Side-chain preferences of a minibinder against a CMP/dCMP-type deaminase domain-containing protein

The binder covers a surface of the CMP/dCMP-type deaminase domain-containing protein formed mainly by a helix near the N-terminus, the loop before it and a neighbouring strand. Aromatic and aliphatic side chains lie along the helix, with charged residues around them. All structures and binding effects described here are computed estimates that await experimental testing.

Target sequence: MRPMTQEPTKRPDWDEYFMDIAHVVSKRGNCCRRKVAALIVRDRRIISTGYNGTPRGIDNCYEGGCPRCASDAPSGKSLGECICAHAEENAIVQAAYHGISVKDGSLYCTLSPCLMCTKMIINAGIKEVVYETEYHFTLQARDLFAAAGVLCRQFKRKQEPC

Starting binder sequence: SKMMEFMEILQDVIDQLEGEDRELLENVRQYVIIEHGKGASVNMALEMAIEFSKWFYGKVDDLDYKAIIAEGIRKLQELLAQ

The predicted pose of the binder on its target:
């Protein structure tokens, strides 16, 4: 009965917390086309973060450091020519850079992962992927998560009161 | 040091909270430690922590907790300005 005495619409669940934090992280994204972020969480603790952007030592995307993002290429086209690293990739690689294992973690990402990130997520030992917005999420990526035993689910944001 | 003052401000706020609100702010502290370990400057980590704290302030309904968080934000902003 004790939980019944609090304002129930004001207590966020943990999925909402981590996805909201991911959106705050995405504000630091340096891609001129789309700002994406990922968190890696274990035992309700953030163990790594990442946002999309050009590799270390390369001009930021909004400064023209990625020719594909600066070009007239339509969204979703010529993705193989883009040099911006994905948020998921950056979260995993930054943890590895500092010697932090992401094994058994949950990855919260603002966009669904591409096939390349899917392979990386699986091989890093992440057990769960929670994404909010589907963006070119292929059947091949979904099938690969399922075959590897990685839970992949979409976070459905509750309708905000007024 | 500036980093030490930063951690002390966060810990002081954390120590005044309980339950899931405390756990969430502990995540902000963990995020700061991770980013500084990646090479983020103290000022960059402060900016990120201020952004998270403002978001957190907006999620908390307890007025005493809001006051505690707001004072923490003020201290972080003063520290950033140094």

The 82-residue binder meets this surface chiefly through its second and third helices. Each variant is made from, and compared with, the template, meaning the best design so far.

1. N27E+D61I replaces the binder's Asn27, in helix 2, which hydrogen-bonds to the backbone of target Arg44 and Ile46, and its loop residue Asp61, which rests against target Lys10. According to the prediction, the pair makes the binder far worse at holding the target. No reliable bound arrangement emerges. Glutamate cannot donate hydrogen bonds as the asparagine amide does, a plausible cause, although D61I may contribute.

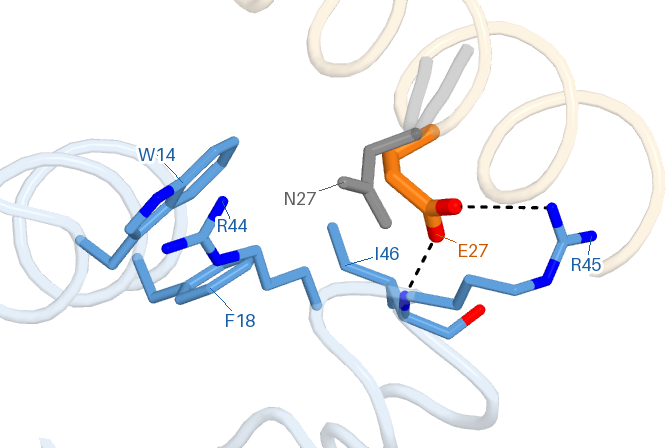
N27E near target Trp14, Phe18, Arg44, Arg45 and Ile46, with the old side chain gray, the new one orange and target residues blue. The close-ups each come from a single predicted structure, whose polar contacts are dashed; the text counts only contacts that most of the models share.

2. E26W+F52Y alters the binder's Glu26, which grazes target Arg45, and Phe52, in helix 3, which lies on target Ile21 and Val24. Computed scoring places the variant below the template. Its position on the target is uncertain. A hydroxyl may be poorly accommodated on that nonpolar patch, or the bulky tryptophan may interfere.

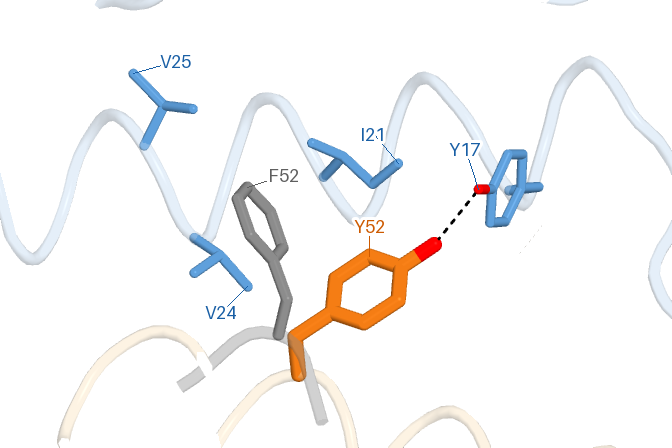
F52Y beside target Tyr17, Ile21, Val24 and Val25.

3. D21N+G37Y changes two residues of binder helix 2, neither in lasting contact with the target. The variant's predicted affinity decreases. The complex cannot be modelled confidently, and the original contacts do not explain the loss.

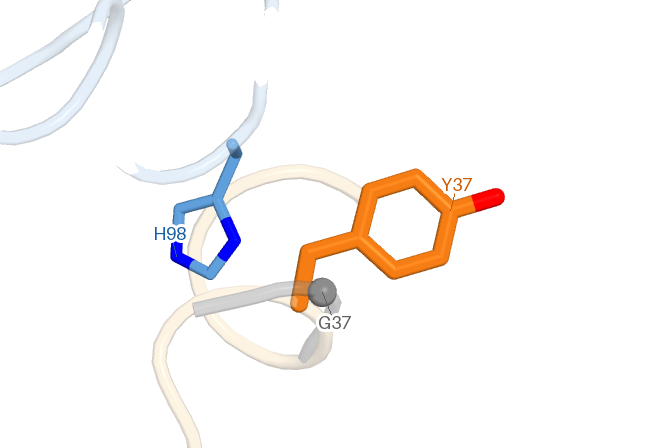
G37Y with target His98.

4. E26D shortens the binder side chain that brushes target Arg45. Predicted affinity registers as essentially flat, and the template is kept. Asp26 forms a salt bridge with that arginine, while binder Ile34 loses contact with target Ser48, so gain and loss may cancel.

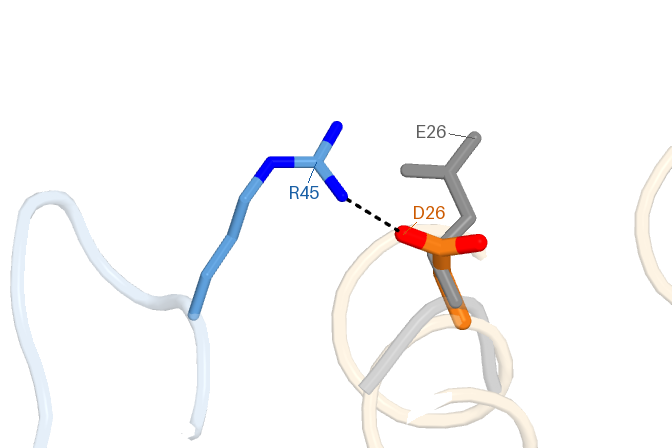
E26D with target Arg45.

5. I34E+K38R affects binder helix 2, where Ile34 sits against target Ile46 and Ser48, and Lys38 touches target Gln94 and hydrogen-bonds to the backbone of target Thr49. The prediction is that the binder holds the target less well. No dependable pose results. A carboxylate in place of nonpolar packing is a likely cost, but arginine might also disturb the backbone bond.

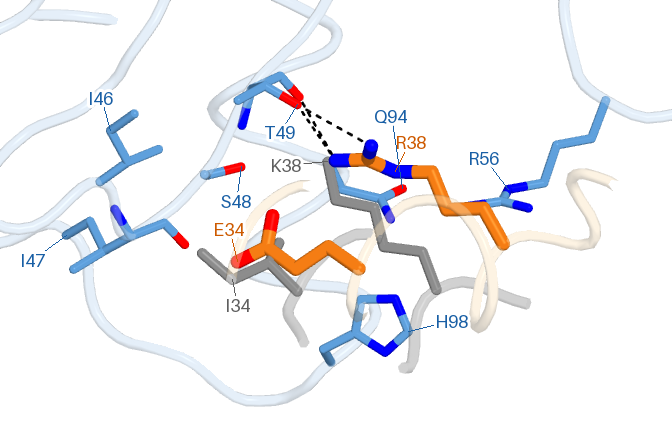
I34E+K38R near target Ile46, Ser48, Thr49 and Gln94.

6. Y31K+E51D replaces the binder's Tyr31, which leans on target Val25 from helix 2, and Glu51, which forms a salt bridge with target Lys27 from helix 3. The calculation ranks this variant far below the template. Its contacts cannot be assigned with confidence. Placing a lysine charge beside nonpolar target residues may be costly, though this pair alone cannot separate the two effects.

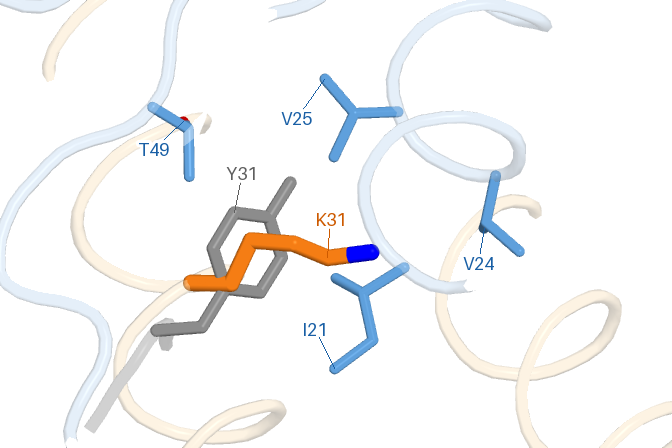
Y31K among target Ile21, Val24, Val25 and Thr49.

7. I34V removes one carbon from the binder side chain lying against target Ile46 and Ser48. Modelled affinity decreases. No convincing complex is obtained, but the loss suggests that the reach of isoleucine matters for packing against the strand.

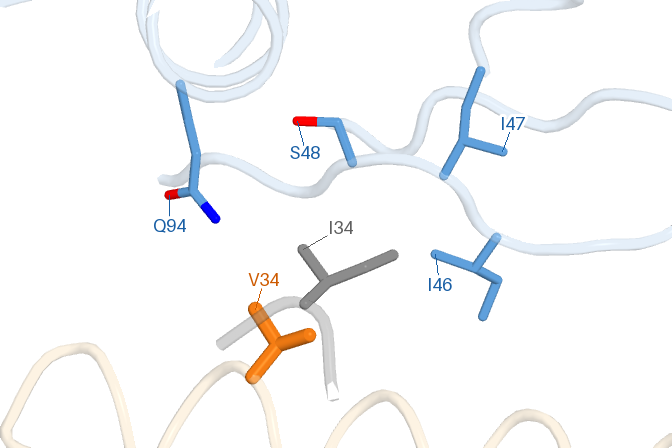
I34V near target Ile46, Ile47, Ser48 and Gln94.

8. E35Y replaces a glutamate in binder helix 2 that hydrogen-bonds to target Thr49. The affinity estimate goes down. The binding geometry is unresolved; the aromatic ring may be too large here, or unable to reproduce the polar contact.

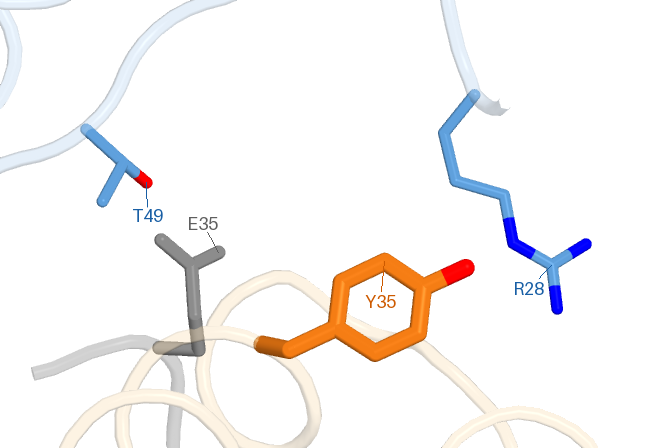
E35Y with target Arg28 and Thr49.

9. F52I exchanges the binder ring resting on target Ile21 and Val24 for a branched aliphatic chain. According to the prediction, this makes the binder better at holding the target, and the variant becomes the template. Ile52 touches the same two residues, so the gain probably reflects a better fit to the nonpolar face of the helix.

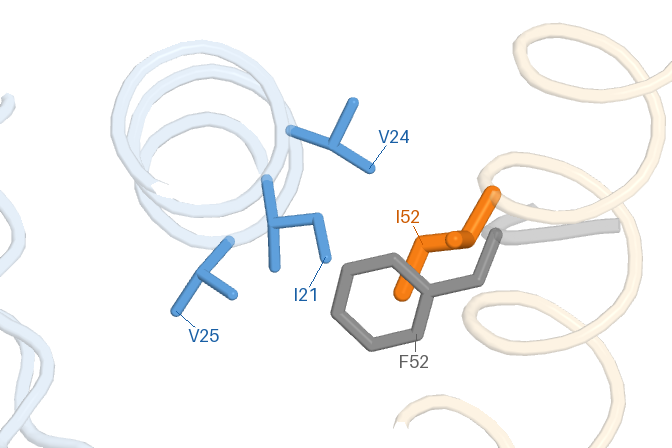
F52I against target Ile21, Val24 and Val25.

10. E20S shortens a residue of binder helix 2 that, in the new template, contacts target Trp14 and forms a salt bridge with target Arg11. Computed scoring puts it about level with the template, which is retained. Ser20 hydrogen-bonds to Arg11, perhaps compensating for the lost ion pair, while binder Leu24 loses contact with that arginine.

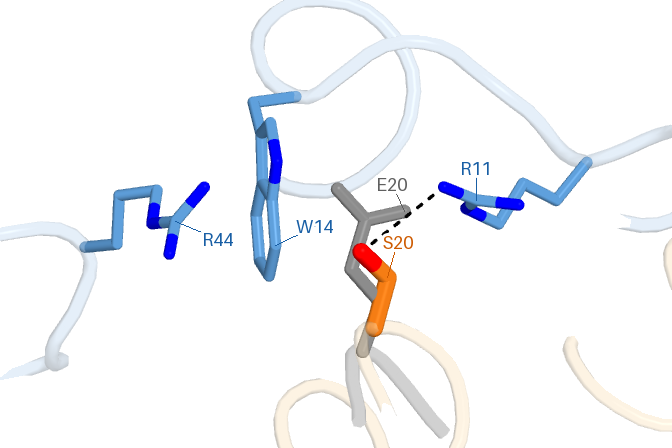
E20S near target Arg11, Trp14 and Arg44.

11. Y31V+F56A removes two binder rings: Tyr31, which contacts target Val25, and Phe56, in helix 3, which has no persistent target partner. Predicted affinity increases greatly, and both substitutions are carried forward. Val31 only skims target Ile21 and Ile46, and Ala56 makes no stable contact. Binder Gln30 gains a hydrogen bond to the backbone of target Ile46, although binder Arg29 approaches the like-charged target Arg45 and some packing on target Arg11 and Pro12 is lost. Reduced bulk may let the helices settle differently, but neither substitution can be credited alone.

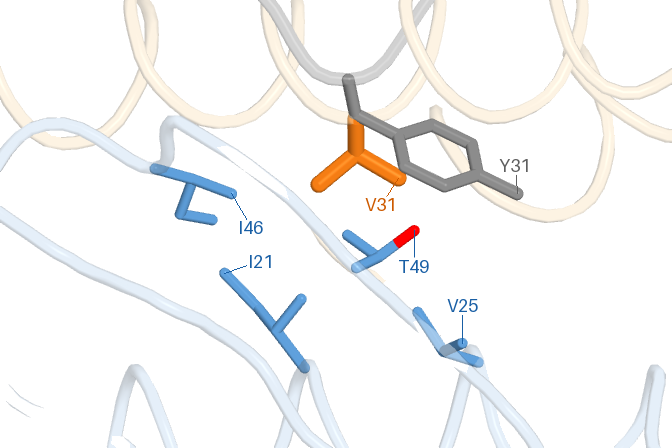
Y31V among target Ile21, Val25, Ile46 and Thr49.

12. W55F replaces a tryptophan in binder helix 3 that covers target Glu16, Tyr17 and Asp20 and hydrogen-bonds to the aspartate. The affinity estimate moves up, making this variant the template. Phe55 lacks the hydrogen bond but contacts target Tyr17, Asp20 and Val24. Binder Glu20, Ala56 and Lys59 gain packing on target Arg44, Tyr17 and Pro12, respectively, while binder Asn27 parts from target Tyr17 and binder Ile34 from target Ile46. The smaller ring may seat helix 3 more snugly.

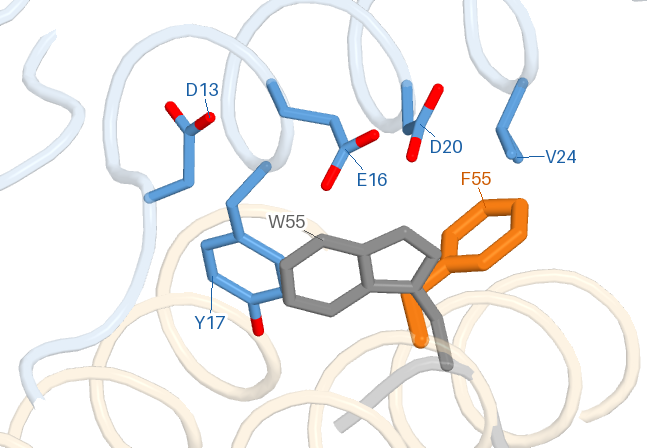
W55F near target Glu16, Tyr17, Asp20 and Val24.

13. F55H+K59I changes that same binder phenylalanine and nearby Lys59, which touches target Pro12 and Tyr17 and forms a salt bridge with target Glu16. The binder is predicted to hold the target about as well as before, so the template stands. His55 restores a hydrogen bond to target Asp20 but loses target Val24, while Ile59 keeps the Pro12 and Tyr17 contacts without the salt bridge. These exchanges may balance.

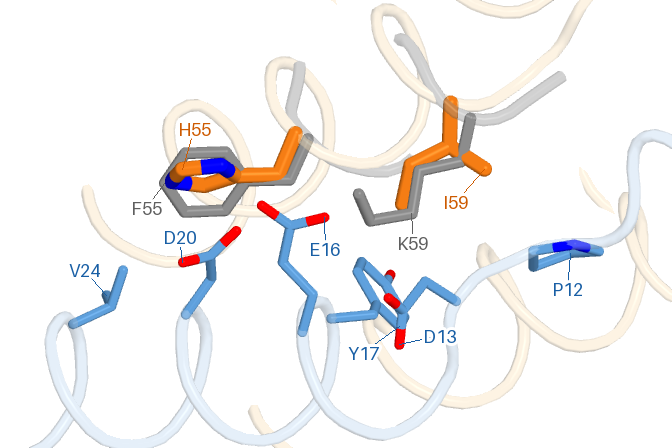
F55H+K59I near target Pro12, Glu16, Tyr17, Asp20 and Val24.

14. E51D shortens the binder glutamate that lies on target Val24 and pairs with target Lys27. The calculation places it roughly level with the template, and it is not adopted. Asp51 loses the salt bridge and scarcely reaches Val24. The ion pair therefore seems dispensable, which points to Y31K as the liability in variant 6, although the template has since changed.

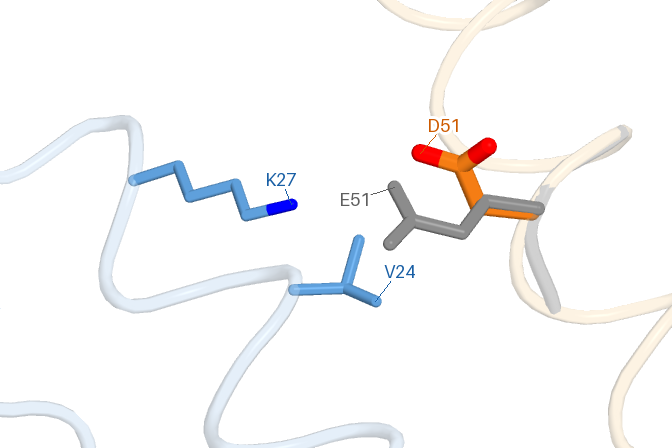
E51D with target Val24 and Lys27.

15. E23D+D61E alters the binder's Glu23, which touches target Trp14 and pairs with target Arg44 from helix 2, and Asp61, beside target Lys10. Expected affinity is approximately maintained, and the template is unchanged. Both packing contacts survive, but the salt bridge disappears. At target Arg45, binder Glu26 gains a contact and binder Gln30 loses a hydrogen bond. These polar interactions may contribute little overall.

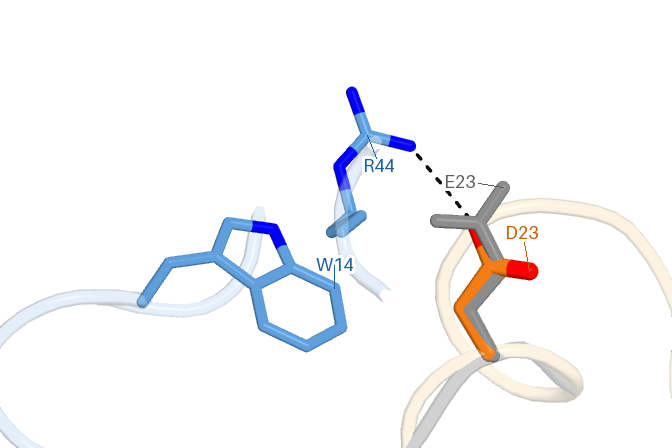
E23D with target Trp14 and Arg44.

16. A56S adds a hydroxyl to the binder alanine that sits against target Tyr17. Computed affinity stays about flat, and alanine is kept. Ser56 hydrogen-bonds to the tyrosine, perhaps only repaying the cost of removing water from the hydroxyl.

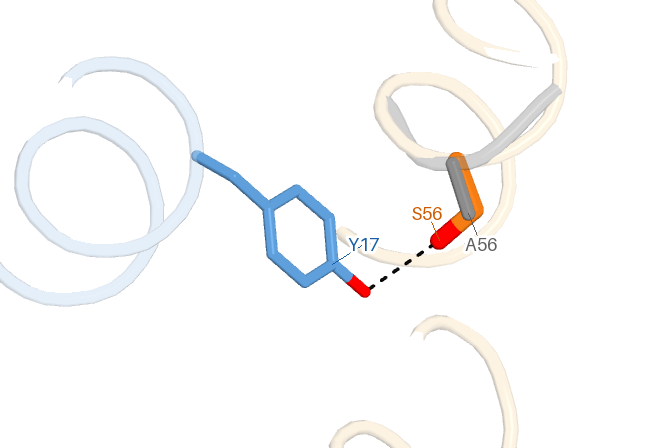
A56S with target Tyr17.

The best design is variant 12, which carries Y31V+F52I+W55F+F56A. It is predicted to bind far better than the starting design, and its interface is modelled with confidence.

Final binder sequence: SKMMEFMEILQDVIDQLEGEDRELLENVRQVVIIEHGKGASVNMALEMAIEISKFAYGKVDDLDYKAIIAEGIRKLQELLAQ

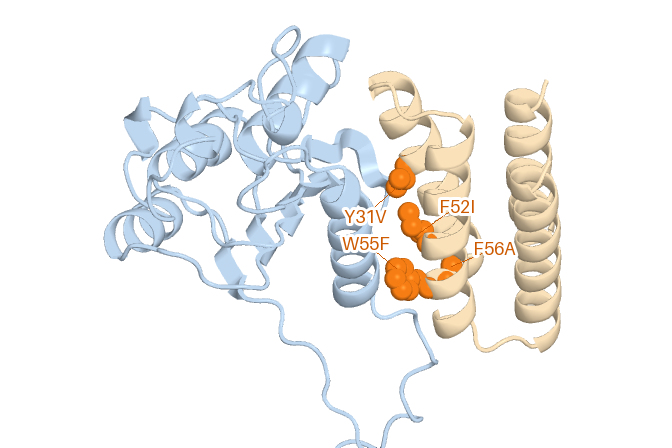
The final complex, with the target pale blue, the binder pale orange and side chains that differ from the start as orange spheres.

Against the target helix, the predictions favor nonpolar binder side chains of moderate size: Ile52 and Phe55 over target Tyr17, Ile21 and Val24, together with the small pair Val31 and Ala56. Along the target strand, they favor keeping binder Ile34 for packing and Glu35 for polar contacts with target Thr49 and Arg28. Binder Asn27 and Lys38, which hydrogen-bond to the target backbone, also appear worth preserving, though the evidence comes from paired substitutions. Binder positions 20, 23, 51 and 59 tolerate the tested losses of salt bridges. The predictions disfavor valine at binder position 34 and tyrosine at 35 and, less certainly, a charge at 31 or 34 and tyrosine at 37 or 52.